# Designing a minibinder against a DUF2789 domain-containing protein

A charged, water-exposed surface is a difficult place to bind, because each polar group that a binder covers must be compensated for the water it loses. The site on this target, a DUF2789 domain-containing protein from Pseudomonadota, posed that problem along an acidic helical stretch and an arginine-bearing loop near the C-terminus.

Target sequence: MDTTPHSMETLFAQLGLPNDLPSIERFIATCGHLDNGLPLHEARFWTPAQAAFLRDAVTQDADWAETVDALNTRLHARPRTA

Starting minibinder, 74 residues: PSIEEVKKITDSIIKILKKIANIITELAKKLGLSESETADIENTLLEIITSAKSTLRKLRKAVKRRLERLAAHQ

Predicted starting complex, target first:
Amino acid sequence: MDTTPHSMETLFAQLGLPNDLPSIERFIATCGHLDNGLPLHEARFWTPAQAAFLRDAVTQDADWAETVDALNTRLHARPRTA
Amino acid sequence: PSIEEVKKITDSIIKILKKIANIITELAKKLGLSESETADIENTLLEIITSAKSTLRKLRKAVKRRLERLAAHQ
């Protein structure tokens, strides 16, 4: 049984990315607004290893799946025009 | 039903929800809602689908645990 906390911070660490909150917000702001219908793992900014991890976490119903789905929502969110 | 069959059914439910979400979004655009109003609707639908995925994942885990218990009593 995996006892690792599954949070956005630990997900970013697992992906090999800076995992402090400002870095996570910057990543989402920079890389977000993915086109409707584009699967998260197919975004071009992932390395092949990152893409495979994200795809497998969801398709295999791994412990990371809920956190990865949350990232998917953040990256697919539509920008608001002010 | 096997775990694989349950996974297929729950994945199909999500695909249907995504199709419904697309229809709702297209209706909003055809009715002339602003980009901001349409974005609010789209973001709400994303949250609904994410919540549905979480609920269906709980269902799959419950089925898996029941099947494992039944196998342990053979």
């Amino acid at each position: 049984m995996d006892t690792t906390p599954h949070s956005m911070e630990t997900l970013f660490a697992q992906l090999g990315l800076p995992n402090d909150l400002p870095s996570i917000e910057r990543f989402i702001a920079t890389c977000g607004h993915l086109d409707n219908g584009l699967p998260l793992h197919e975004a071009r900014f992932w390395t092949p290893a990152q893409a495979a991890f994200l795809r497998d976490a969801v398709t295999q119903d791994a412990d990371w799946a809920e956190t990865v789905d949350a990232l998917n929502t953040r990256l697919h969110a539509r920008p608001r025009t002010a | 039903p096997s775990i694989e069959e349950v996974k297929k059914i729950t994945d199909s439910i999500i695909k249907i929800l995504k199709k419904i979400a697309n229809i709702i979004t297209e209706l909003a655009k055809k009715l002339g809602l602003s980009e901001s109003e349409t974005a609010d609707i789209e973001n709400t639908l994303l949250e609904i689908i994410t919540s549905a995925k979480s609920t269906l994942r709980k269902l799959r885990k419950a089925v898996k645990r029941r099947l494992e218990r039944l196998a342990a009593h053979q």

Each variant was made from the parent sequence, meaning the best design up to that point, and compared with it. All structures and outcomes described here are computational predictions, and none was tested by experiment.

## 1. D40N

The replacement D40N was predicted to be harmless, ranking about level with the parent sequence, and was not adopted. Asp40, on the binder's second helix, had formed a salt bridge with target Arg80, whereas the neutral asparagine held no lasting contact. Meanwhile, binder Ala39 settled against target Arg78, and binder Leu46 against target Thr73. Either the salt bridge was worth little or this new packing made up for it.

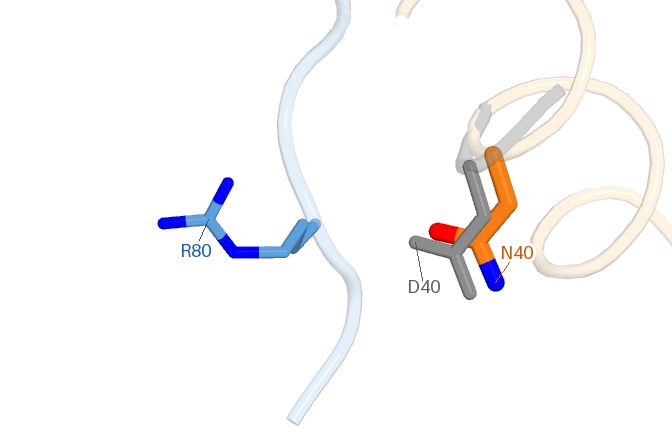
D40N near target Arg80, with the old side chain in gray, the new one in orange and the target residue in blue. Only one of the repeated predictions is pictured each time, with dashes for its possible hydrogen bonds; the discussion ignores those that don't recur across predictions.

## 2. R60Y

R60Y produced a large predicted loss. Arg60, further along the binder's second helix, had paired its positive charge with target Asp61. Tyrosine still lay against that aspartate but could not form a salt bridge, which suggests that charge mattered more here than simple contact.

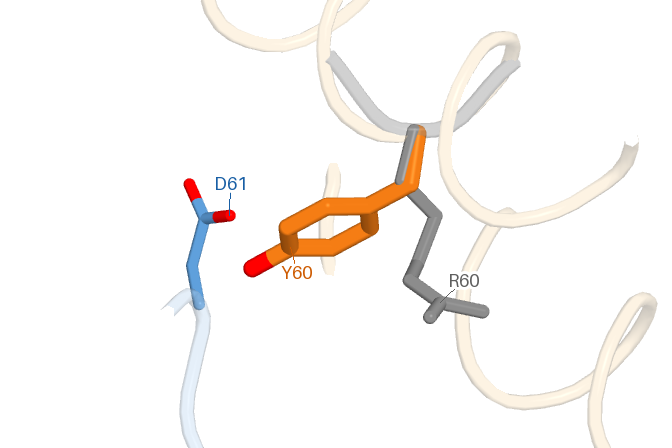
R60Y beside target Asp61.

## 3. S36N/I48L

With S36N/I48L the modelled interface improved, and this variant became the parent sequence. Binder Ser36, in the second helix, had only grazed target Arg80 and Thr81. The longer asparagine rested against Arg80 and hydrogen-bonded to the backbone of Thr81. Binder position 48 had no persistent target contact as either isoleucine or leucine. The visible change was therefore at position 36, although neither replacement was tested alone and an effect of Leu48 within the binder remained possible.

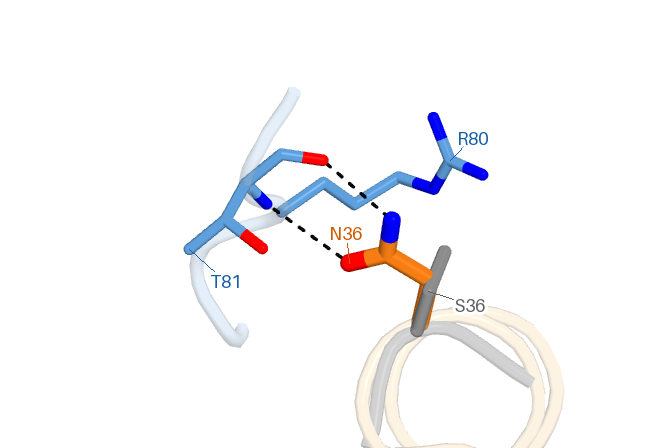
S36N with target Arg80 and Thr81.

## 4. A39I/R60Y

The A39I/R60Y variant ranked lower. In place of the binder's small Ala39, isoleucine made fuller contact with the target loop at Arg78, Pro79 and Arg80, while Tyr60 again gave up the salt bridge to target Asp61. Neighbouring contacts shifted too: binder Glu35 and Glu42 gained salt bridges to target Arg78, but binder Asp40, Glu42 and Asn43 lost packing against the loop. The loss was consistent with that of R60Y alone, leaving the value of Ile39 unresolved.

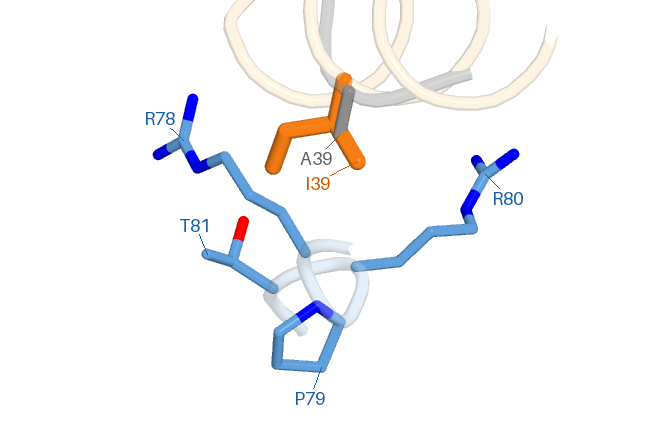
A39I alongside target Arg78, Pro79, Arg80 and Thr81.

## 5. L46W/T50V

L46W/T50V was predicted to be very harmful. In the middle of the binder's second helix, Leu46 had lain against target Thr73 and His76, and Thr50 had hydrogen-bonded to Thr73. The variant could not be placed reliably on the target, so its contacts were unknown. Tryptophan may have been too bulky, and valine lacks threonine's hydroxyl, but the two effects could not be separated.

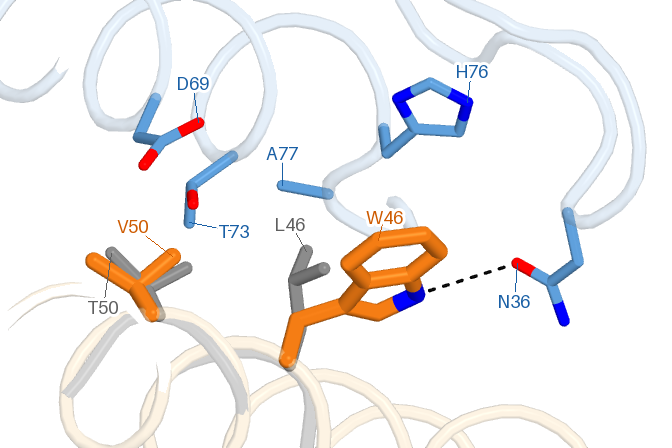
L46W/T50V with target Asn36, Asp69, Thr73, His76 and Ala77.

## 6. K7Y/N36D

Combining K7Y and N36D gave a predicted loss. Lys7, on the binder's first helix, had leaned on target Asp61; tyrosine kept that contact and added a hydrogen bond. Binder Asp36 retained the asparagine's contacts, adding a salt bridge to target Arg80 and a further hydrogen bond to target Thr81. These richer contacts did not explain the result. Removing a positive charge near Asp61 was one possible cost.

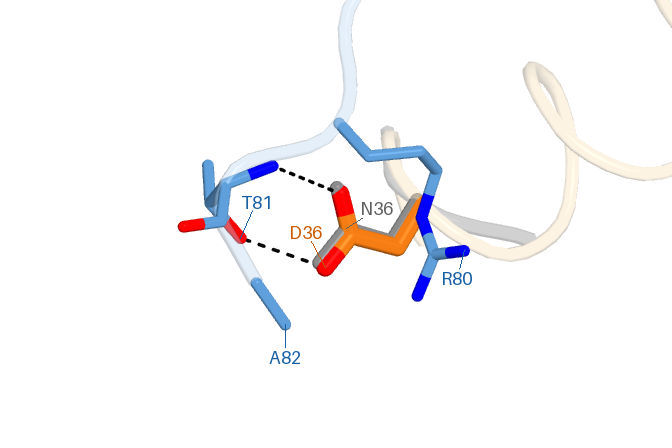
N36D near target Arg80, Thr81 and Ala82.

## 7. N36G/R57Y

The modelled interface deteriorated sharply with N36G/R57Y. Arg57, on the binder's second helix, had formed salt bridges with target Asp61, Glu66 and Asp69 while lying against Ala65 and Glu66. Tyrosine has no charge to offer this acidic cluster, and glycine removed the binder side chain that had met target Arg80 and Thr81. No dependable binding arrangement emerged, and either replacement could have contributed.

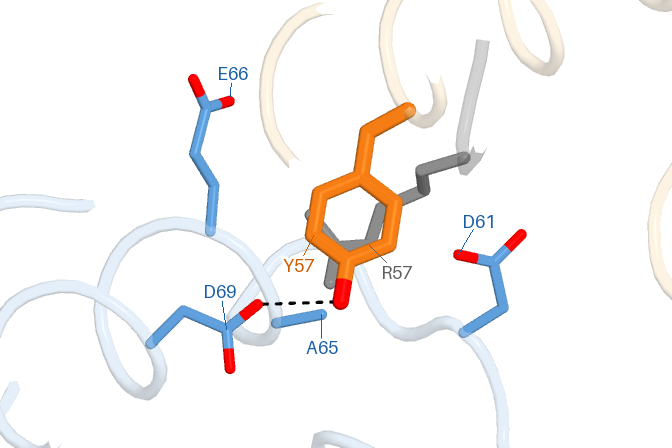
R57Y among target Asp61, Ala65, Glu66 and Asp69.

## 8. N36D/E42R

N36D/E42R ranked far lower than the parent sequence. Binder Asp36 stayed in touch with target Arg80 and Thr81. Glu42, on the binder's second helix, had rested against target Arg78. Its arginine replacement did so too, and hydrogen-bonded to the backbone of target His76, but it brought like charges close together. Repulsion from Arg78 was a plausible cause, though E42R was not isolated.

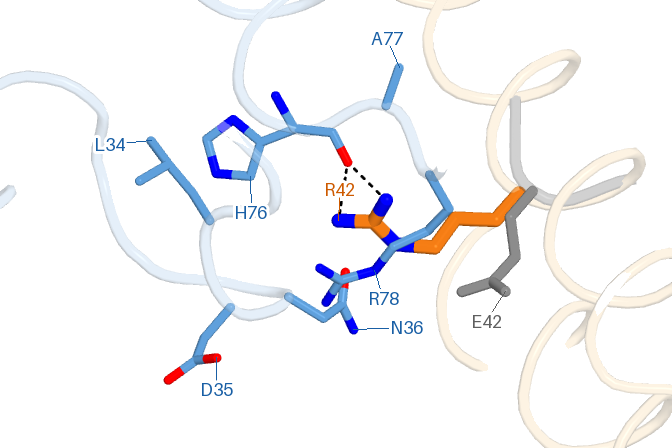
E42R with nearby target residues, including Asn36, His76, Ala77 and Arg78.

## 9. K7M

On its own, K7M was predicted to be harmful. The binder's lysine had contacted target Asp61, whereas methionine only brushed target Thr59. Binder Arg57 gained packing against Asp61, evidently without making up the difference. Methionine is roughly as long as lysine but neutral, so the result pointed to a role for positive charge at position 7.

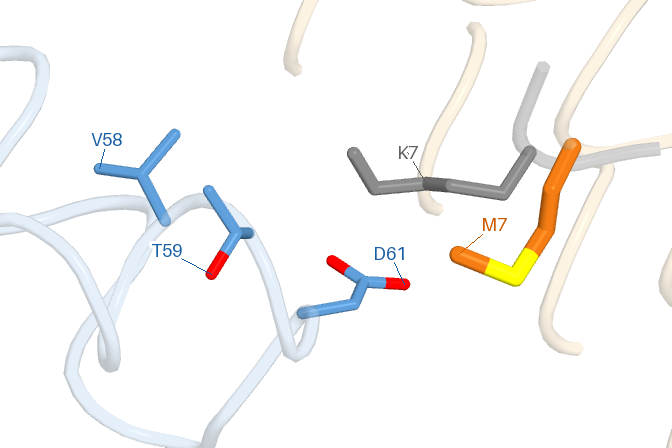
K7M near target Val58, Thr59 and Asp61.

## 10. N36W

N36W led to a predicted loss. The binder's asparagine had contacted target Arg80 and hydrogen-bonded to the Thr81 backbone, but the much larger tryptophan merely skimmed Thr81. This end of the target loop appeared to suit a compact polar group better than a broad aromatic ring.

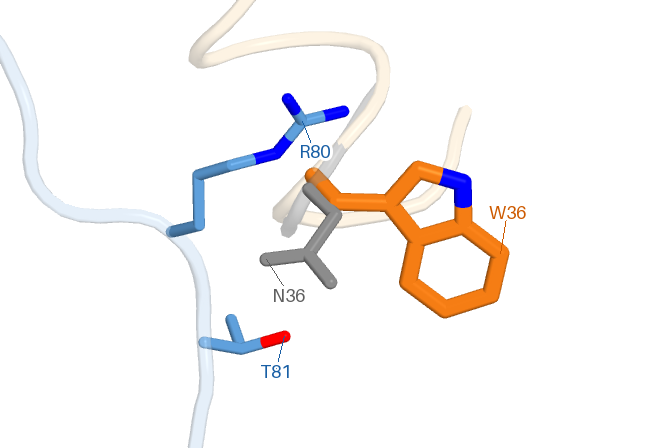
N36W beside target Arg80 and Thr81.

## 11. D40N/E42R

A large predicted loss followed from D40N/E42R. Binder Asn40 exchanged the salt bridge to target Arg80 for a hydrogen bond, and binder Arg42 again placed a positive charge beside target Arg78. Among other shifts, binder Asn43 lost its packing against Arg78. Because D40N alone had been harmless in an earlier parent sequence, the charge reversal at position 42 was the likelier cause.

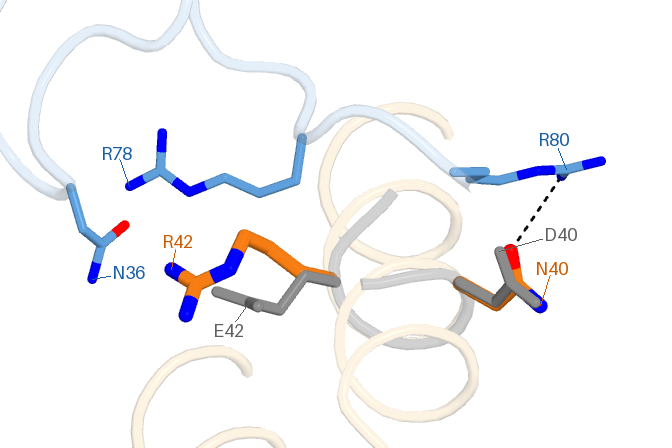
D40N/E42R with target Asn36, Arg78 and Arg80.

## 12. K7A/E42S

With K7A/E42S, the modelled interface deteriorated. Both binder side chains became shorter: Ala7 no longer reached target Asp61, and Ser42 kept only a marginal contact with target Arg78. Each replacement removed a charge that complemented its target neighbour, so either or both may have been responsible.

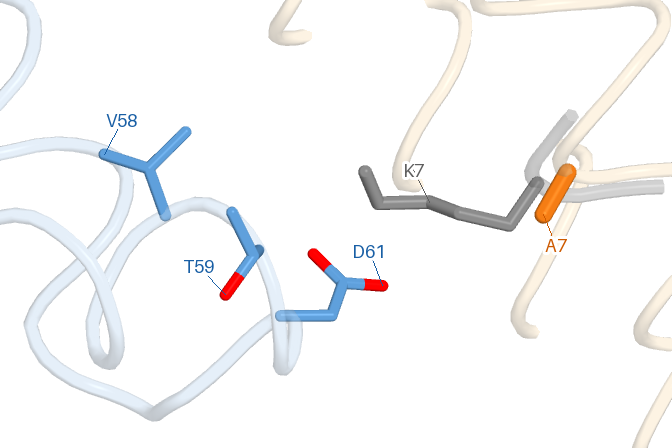
K7A with target Val58, Thr59 and Asp61.

## 13. K53S/R57D

K53S/R57D ranked far lower. In the parent sequence, binder Lys53 had formed a salt bridge with target Asp69, one helical turn from where binder Arg57 engaged target Asp61, Glu66 and Asp69. The variant's position on the target was too uncertain to assign contacts. Removing both positive charges and presenting a carboxylate to this acidic patch probably turned attraction into repulsion.

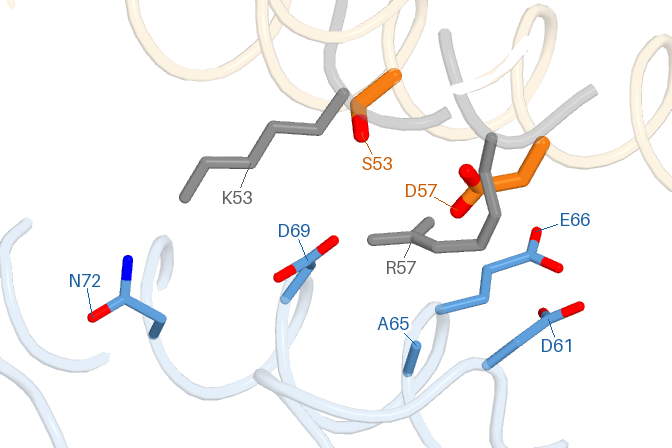
K53S/R57D with target Asp61, Ala65, Glu66, Asp69 and Asn72.

## 14. K7R

K7R was predicted to be helpful and was carried into the parent sequence. Where the binder's lysine had simply rested against target Asp61, arginine formed a salt bridge with it and hydrogen-bonded to the backbone of target Thr59. Its guanidinium group keeps the positive charge while spreading hydrogen-bond donors more widely, which probably allowed both interactions. Elsewhere, target Asp69 gained packing from binder Thr50 and lost its salt bridge to binder Lys53, suggesting that this bridge was dispensable.

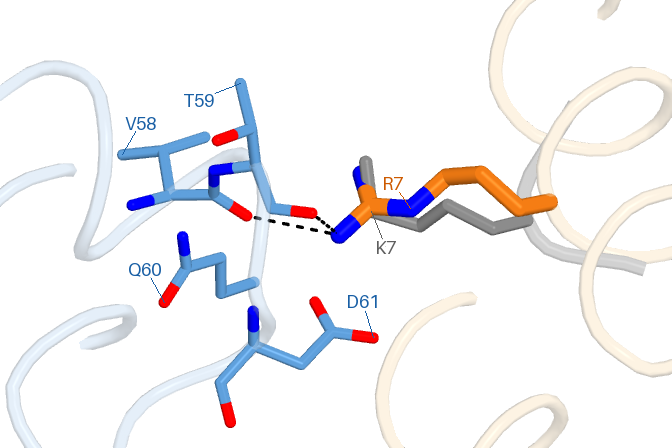
K7R alongside target Val58, Thr59, Gln60 and Asp61.

## 15. R7G

R7G brought a large predicted loss. Glycine made no stable contact, so the binder lost both the salt bridge to target Asp61 and the hydrogen bond to the target's Thr59 backbone. This supported the importance of the arginine side chain, although glycine may also have loosened the first helix.

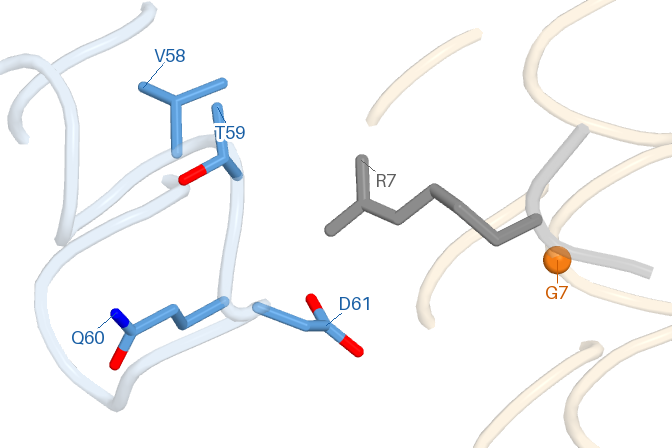
R7G near target Val58, Thr59, Gln60 and Asp61.

## 16. D40G/T50F

D40G/T50F gave a predicted gain and became the parent sequence. Binder Phe50 gave up threonine's hydrogen bond to target Thr73 but spread across target Glu66, Asp69 and Ala70. Even acidic residues have nonpolar carbons on which a ring can rest. Binder Gly40 lost the salt bridge to target Arg80 and scarcely contacted it. Nearby, binder Ala39 gained packing against target Arg78 and Arg80, and binder Asn36 traded its packing on Arg80 for a backbone hydrogen bond. Binder Leu46 lost contact with target Thr73. Broader coverage by the ring and a closer fit at the loop were both plausible contributors, but neither replacement was tested alone.

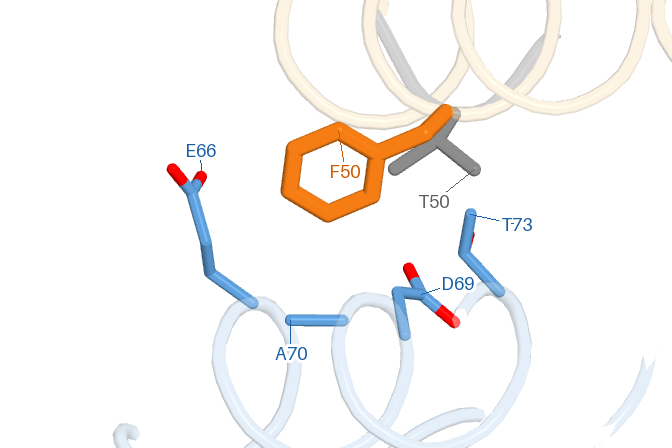
T50F with target Glu66, Asp69, Ala70 and Thr73.

## The final design

The best design overall carried K7R/S36N/D40G/I48L/T50F. It ranked far higher than the starting minibinder, and its interface was predicted with confidence.

Final sequence: PSIEEVRKITDSIIKILKKIANIITELAKKLGLSENETAGIENTLLELIFSAKSTLRKLRKAVKRRLERLAAHQ

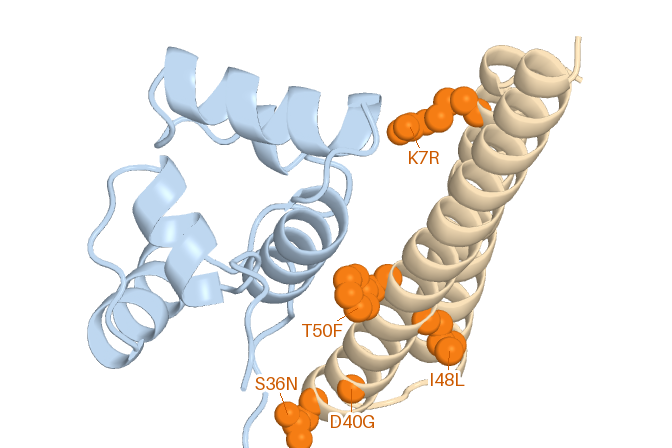
The whole final complex, with the target in pale blue, the binder in pale orange and the side chains that differ from the start as orange spheres.

## What the target wants from a binder

The predictions favored arginines facing the target's acidic stretch: binder Arg7 at target Asp61 and the Val58 and Thr59 backbone, binder Arg60 at Asp61, and binder Arg57 at Glu66 and Asp69. Single replacements supported positions 7 and 60, while the evidence for 57 came from paired ones. In the middle of the site, the best design placed Phe50 across target Glu66, Asp69 and Ala70, and Leu46 against target His76.

At the target's Arg78 to Thr81 loop, the favored combination was a compact polar Asn36, an acidic Glu42 and small residues at binder positions 39 and 40, with no need for a salt bridge from position 40. Binder Asn22, Asn43 and Ser54 hydrogen-bonded to target Asn36, the Arg78 backbone and Glu66, respectively, but were never varied.

The predictions argued against removing positive charge at binder positions 7, 57 or 60, introducing it at 42, placing tryptophan at 36, or pairing Trp46 with Val50. Asp36 appeared only in variants that ranked lower, despite its extra hydrogen bonding, so added contacts alone were no assurance of a predicted gain.